Interviewer: A loop methionine, with tyrosines nearby, marks this site on the mycofactocin biosynthesis chaperone MftB.

The target is: MPTTVSKPAHIKFRREADGGLVYDHENYGYEDASMYAVSDTVIDVLEFVDGERSRESVEAEFSPAVVETLLQRGVLSDGE

The starting minibinder, of 71 residues, is: SNAEFFATLKEIFKEAKKKGVPITRETMREFFKQFSPEEVKQFFEDEIEKYKDDEDEKKFYEFLFNMVFGQ

Modelled complex:
């Protein structure tokens, strides 16, 4: 079966005037919280990922490097 | 004022993006320490209430509120 990529339920994002923000919603109450200021491209990837797209299709639309970075940071998931 | 608080958030986001670093609690607290804590709390509480029917926006401001004032 092709590998599907998705956004983990605890990862939230928002577009801003220049790029956007990505943050782990579940960390706000008890632990260290952080946000990442990201490029418009990263926000475009996150809007494109709908939970049914293959990793290969996301990489074709954007780039393998962007997808790999987001997987490494836990912003995207390929195998819950 | 609210305008100052929104401008401060924009600067925090702009600086973090420029430097390629995460926005941490320390970052948020450093920028907001120049204001009255009571006024900043009121600002975040007002934004949370304003967006009570927009779960994503409400949770975003709750997240920011906790970054500045949380444990």

How do they meet?

Designer: Target Met35 pairs backbones with binder Ile23 and lies against the binder's fourth helix. Every structure and outcome here is computed, not measured. Each step changes the baseline, the best binder so far.

Interviewer: What does T24N/E57L do? The binder's loop residue Thr24 grazes target Ala33, and Glu57, in helix four, forms a salt bridge with target Arg14.

Designer: It scores below the baseline. Asn24 adds little contact, and Leu57 cannot pair with Arg14's charge, the likely cost.

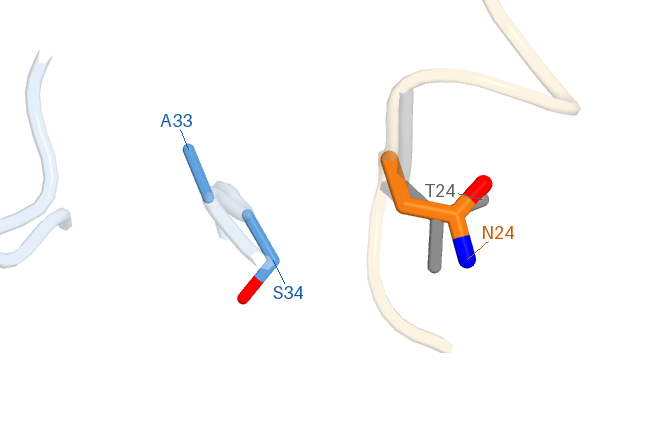
T24N is shown with the old side chain gray, the new orange, and target Ala33 and Ser34 blue. Dashes in these pictures mark polar contacts in a single prediction; the description keeps to bonds found in a majority of the models.

Interviewer: And E57Y/F63T? Glu57 has that bridge, while Phe63, on the same helix, rests against target Tyr23, Tyr28 and Met35.

Designer: This is predicted to destabilize the complex greatly. No reliable arrangement emerges; losing either the charge or the ring could be responsible.

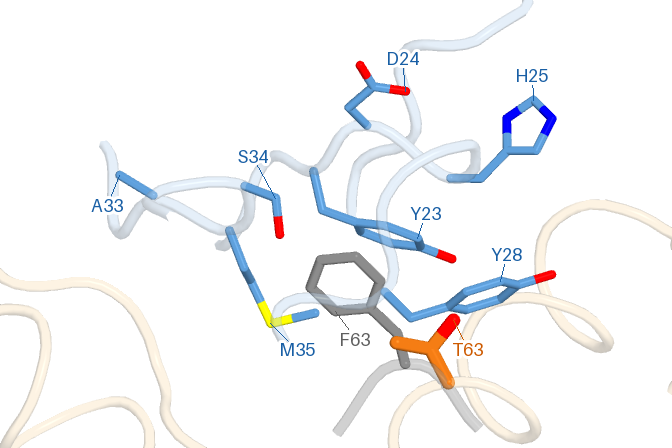
F63T is shown with target Tyr23, Tyr28 and Met35.

Interviewer: What about E55S/K59N, also in helix four? Glu55 has no regular partner, and Lys59 meets target His25.

Designer: It scores about level, so the baseline stays. Asn59 still meets His25, suggesting that this contact needs no positive charge.

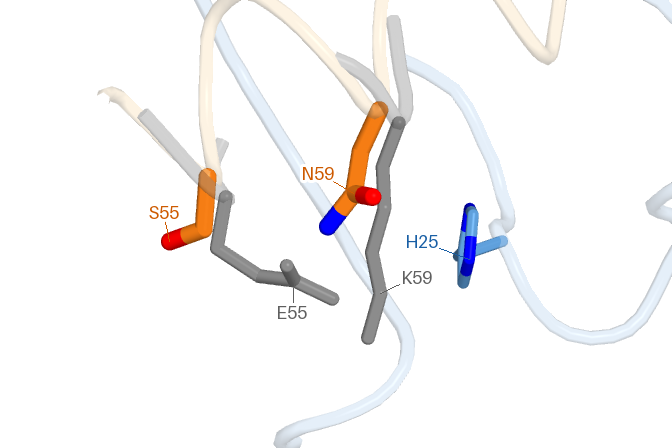
E55S/K59N is shown with target His25.

Interviewer: How does R25K/F60S fare? Binder Arg25, in helix two, touches target Glu31; Phe60, in helix four, covers target Arg14, Leu21 and Tyr23.

Designer: It scores far below the baseline, without a dependable placement. Serine probably leaves that patch uncovered, though the lysine may contribute.

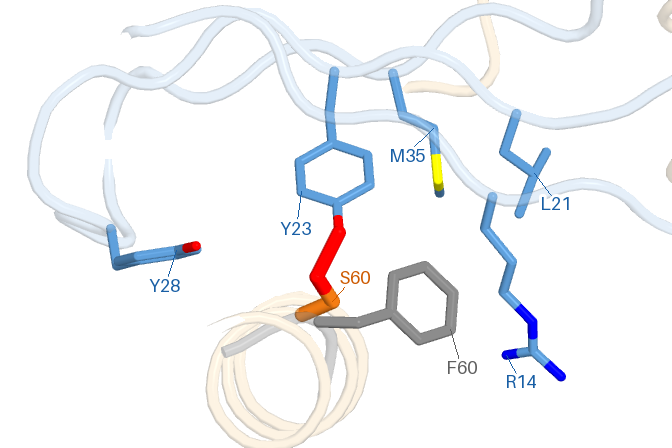
F60S is shown with target Arg14, Leu21 and Tyr23.

Interviewer: And K59N/F60Y, changing the neighbors of target His25 and Leu21?

Designer: The pair is predicted to stabilize the complex and becomes the baseline. Asn59 keeps His25, while Tyr60 contacts target Arg14, Leu21 and Met35. K59N appeared in a neutral step, so tyrosine, a ring with a polar tip, is the likelier contributor.

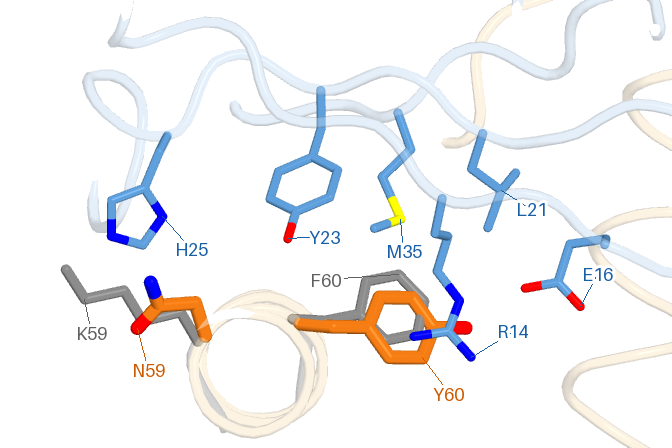
K59N/F60Y is shown with target Arg14, Leu21, His25 and Met35.

Interviewer: What of I23W/Y60E/E62M? The binder's loop residue Ile23 holds target Met35, Tyr60 has those contacts, and helix four's Glu62 touches target Tyr28.

Designer: It scores far below the baseline, and the binder's position is uncertain. Placing a charge against nonpolar side chains is one possible cause.

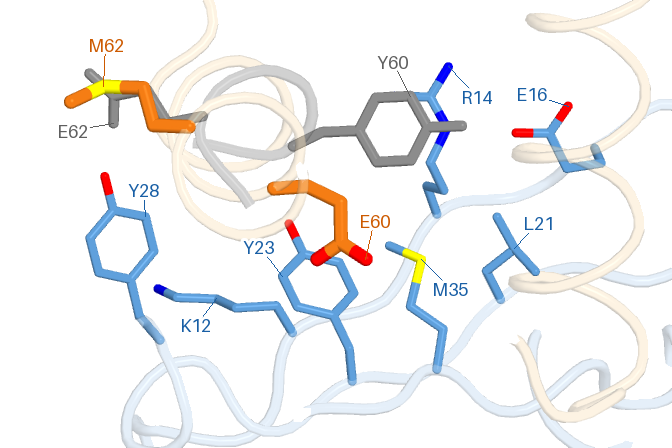
Y60E/E62M is overlaid on the earlier pose, with target Arg14, Leu21 and Tyr28.

Interviewer: And F5L/E57D/N66G? Phe5, in helix one, has no steady partner; Glu57 bridges to target Arg14, and helix four's Asn66 leans on target Tyr28.

Designer: Predicted stability is essentially unchanged, and nothing is kept. Asp57 preserves the bridge, while Gly66 only brushes target Tyr28 and Gly29. Gains and losses elsewhere may cancel.

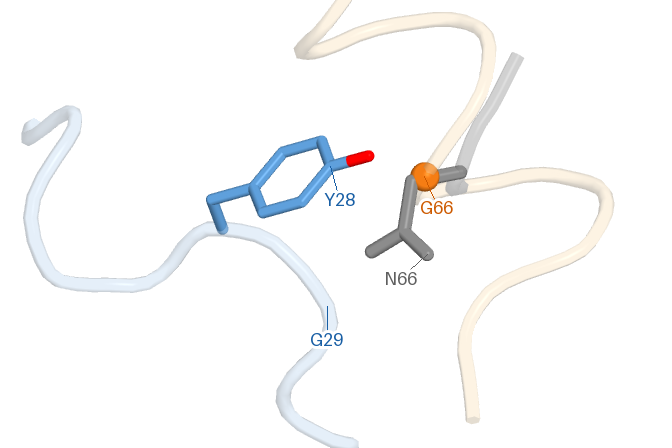
N66G is shown with target Tyr28 and Gly29.

Interviewer: What happens with F63W/M67V? Both helix-four residues touch target Ser34 and Met35, and Phe63 also reaches target Tyr23, His25 and Tyr28.

Designer: The changes are predicted to destabilize the complex. Trp63 gains a hydrogen bond to target Asp24's backbone, but Val67 meets only target Ala33, and binder Tyr60 leaves Met35. The lost packing may outweigh the bond.

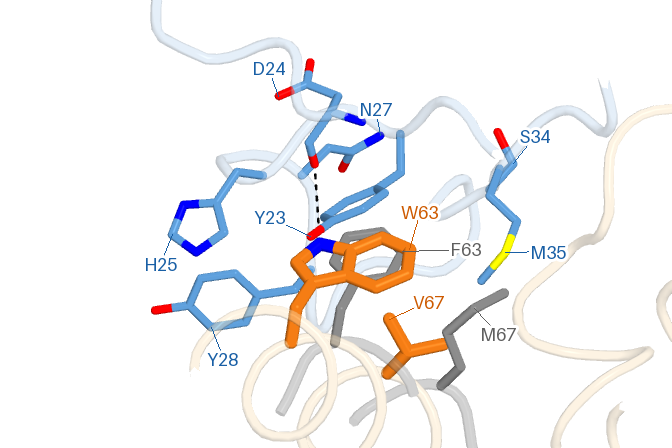
F63W/M67V is shown with target Asp24, Tyr28, Ser34 and Met35.

Interviewer: And N59Q/Y60M/F63S? Asn59 meets target His25, and both rings meet target Met35.

Designer: That scores far below the baseline and yields no trustworthy pose. Removing both rings plausibly strips away too much packing surface.

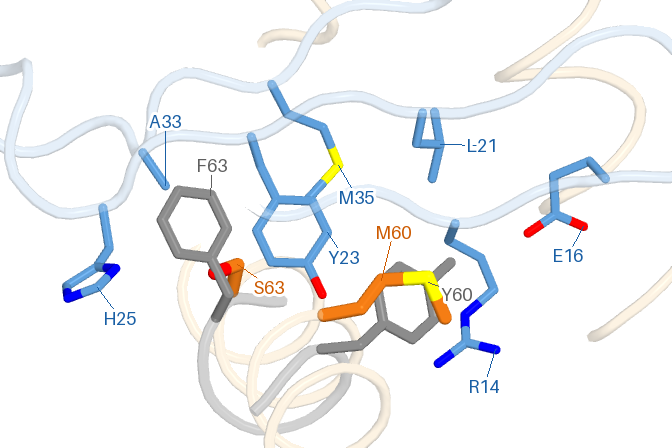
Y60M/F63S is shown with target Leu21, Tyr23 and Met35.

Interviewer: How about K17L/N66G? Lys17, in helix one, makes a salt bridge and hydrogen bond with target Asp18 and touches target Ala37. Asn66 rests on target Tyr28.

Designer: It scores above the baseline, and both changes carry forward. Leu17 lies against Asp18 and Ala37, while binder Phe13 gains target Glu16, Asp18 and Gly20. Helix one may settle closer, though neither change is tested alone.

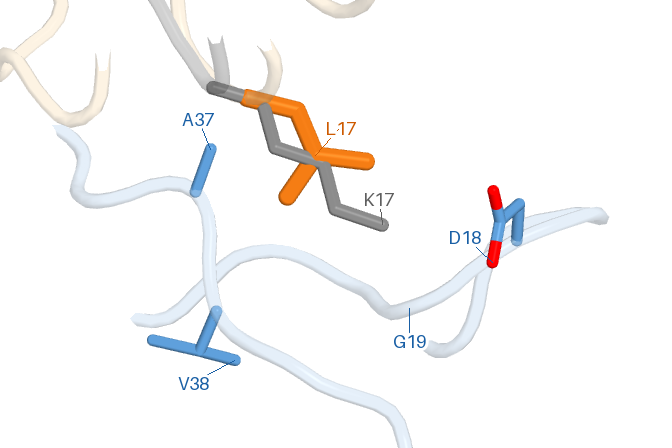
K17L is shown with target Asp18, Ala37 and Val38.

Interviewer: And L17I/N59D/G66L? Leu17 has those contacts, Asn59 meets target His25, and Gly66 skims target Tyr28 and Gly29.

Designer: A large destabilization is predicted. Asp59 hydrogen-bonds to target Tyr23 and His25, and Leu66 contacts Tyr28, but Ile17 scarcely reaches its partners and binder Phe13 loses its recent gains. Isoleucine's branching near the backbone may fit poorly.

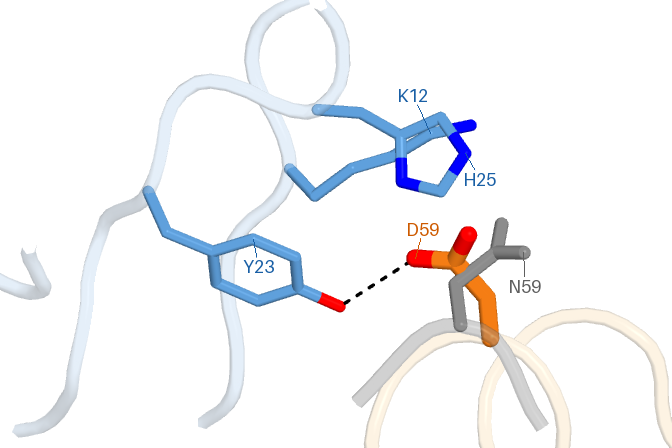
N59D is shown with target Lys12, Tyr23 and His25.

Interviewer: What does L17F/I23F do, where the binder touches target Ala37 and Met35?

Designer: It scores far below the baseline, with no convincing placement. Either ring might be too bulky.

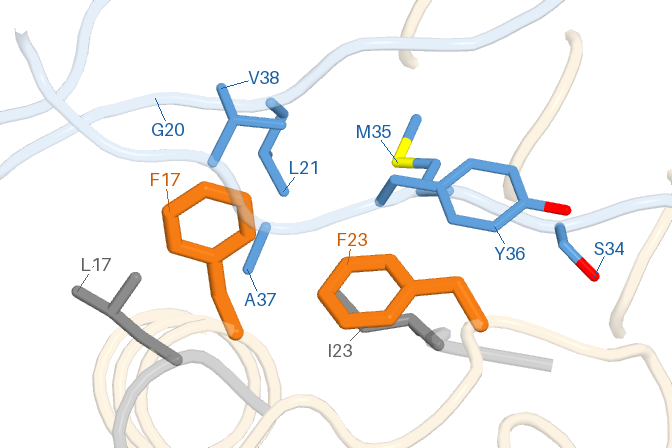
L17F/I23F is overlaid on the earlier pose, with target Met35 and Ala37.

Interviewer: And P22V/I23W/Y61I? In the binder's loop, Pro22 rests on target Tyr36 and Ile23 on target Met35; helix four's Tyr61 grazes target Arg14.

Designer: This is predicted to destabilize the complex severely. Trp23 keeps the backbone bond, but Val22 makes only glancing contact and Ile61 none that persists. The binder shifts and its Phe13 loses contacts, perhaps because the altered loop seats differently.

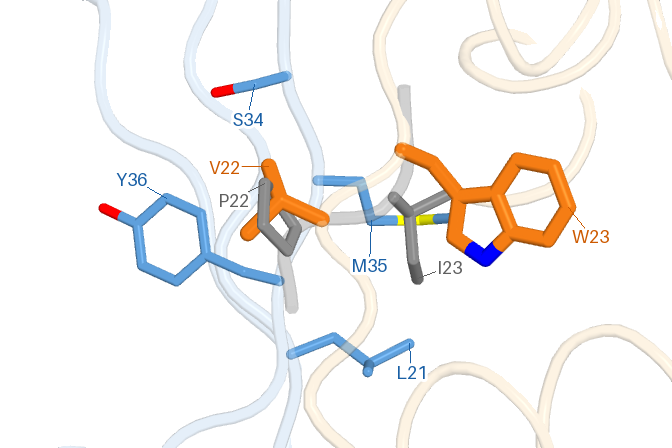
P22V/I23W is shown with target Met35 and Tyr36.

Interviewer: What about F13K/F63M? Phe13 spans a patch including target Glu16, Leu21 and Ala37, and Phe63 sits among target Tyr23, Tyr28 and Met35.

Designer: The pair scores below the baseline. Lys13 forms a salt bridge with Glu16, yet both new side chains touch less of the target. Broad rings seem to suit these surfaces better.

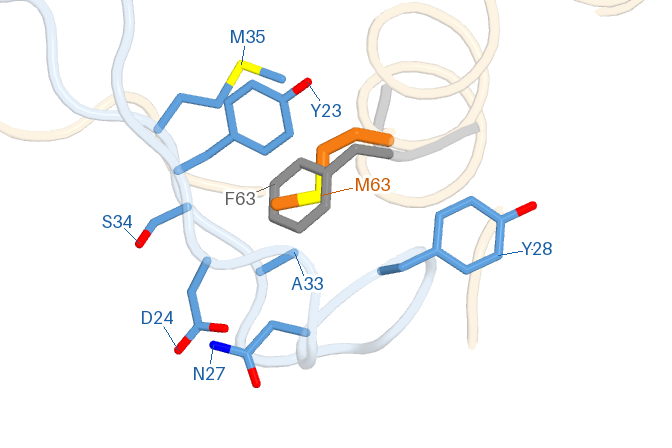
F63M is shown with target Tyr23, Tyr28, Ala33 and Met35.

Interviewer: And D56F/E62I, in helix four? Asp56 brushes target Tyr23, and Glu62 contacts target Tyr28.

Designer: It scores far below the baseline, with no reliable pose. Those modest contacts do not explain so large a drop.

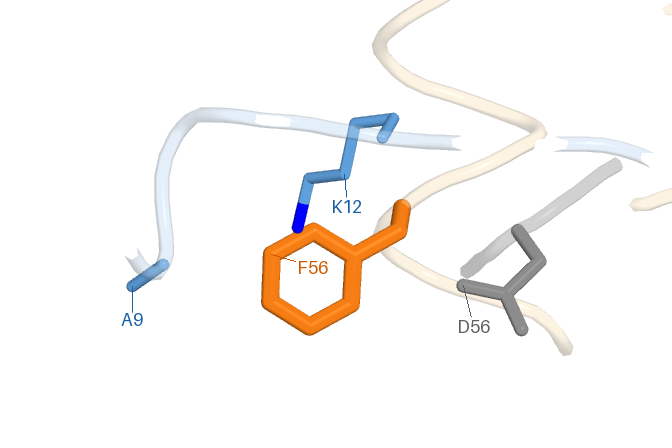
D56F is overlaid on the earlier pose, with target Ala9 and Lys12.

Interviewer: How does E4V/E57D/L64A fare? Glu4, in helix one, lacks a steady partner, Glu57 bridges to target Arg14, and helix four's Leu64 touches target Met35.

Designer: It is predicted to stabilize the complex and becomes the baseline. Asp57 keeps the bridge; Val4 and Ala64 make no lasting contact. Binder Tyr60 regains target Leu21, and binder Arg25 hydrogen-bonds to target Gly29's backbone. Shorter side chains may let neighbors settle, but no single change can be credited.

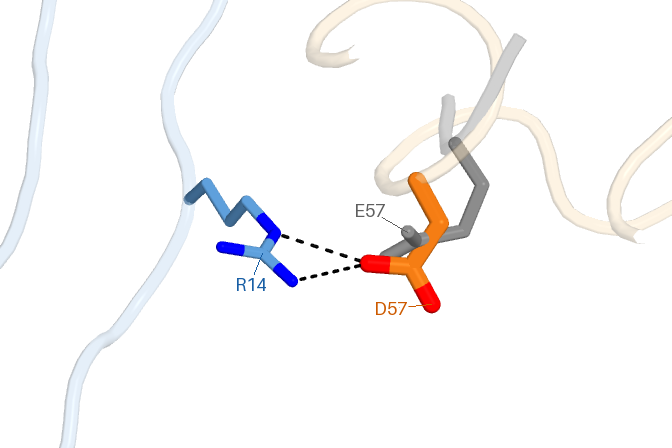
E57D is shown with target Arg14.

Interviewer: Where does that leave the design?

Designer: The overall best carries E4V/K17L/E57D/K59N/F60Y/L64A/N66G and scores far above the start, with a confidently predicted interface.

Its sequence is: SNAVFFATLKEIFKEALKKGVPITRETMREFFKQFSPEEVKQFFEDEIEKYKDDEDDKNYYEFAFGMVFGQ

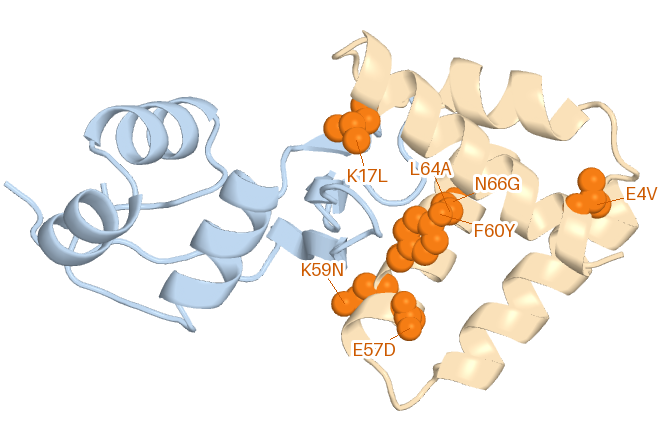
The final complex shows the target pale blue, the binder pale orange, and side chains that differ from the start as orange spheres.

Interviewer: What does this target want from a binder?

Designer: The predictions favor aromatic packing: binder Phe13 and Tyr60 around target Leu21, and binder Phe63 among target Tyr23, Tyr28 and Met35. They favor leucine at 17 against target Ala37, an acid at 57 facing target Arg14, and a binder loop with Pro22 on target Tyr36 and Ile23 bonded to Met35's backbone. Binder Arg25 and Met67 add contacts around target Ala33, while positions 64 and 66 can be small.

They disfavor removing those rings, enlarging position 23, or losing the acid at 57, though each warning comes from combined changes. Here, a new hydrogen bond or salt bridge does not appear to repay lost packing.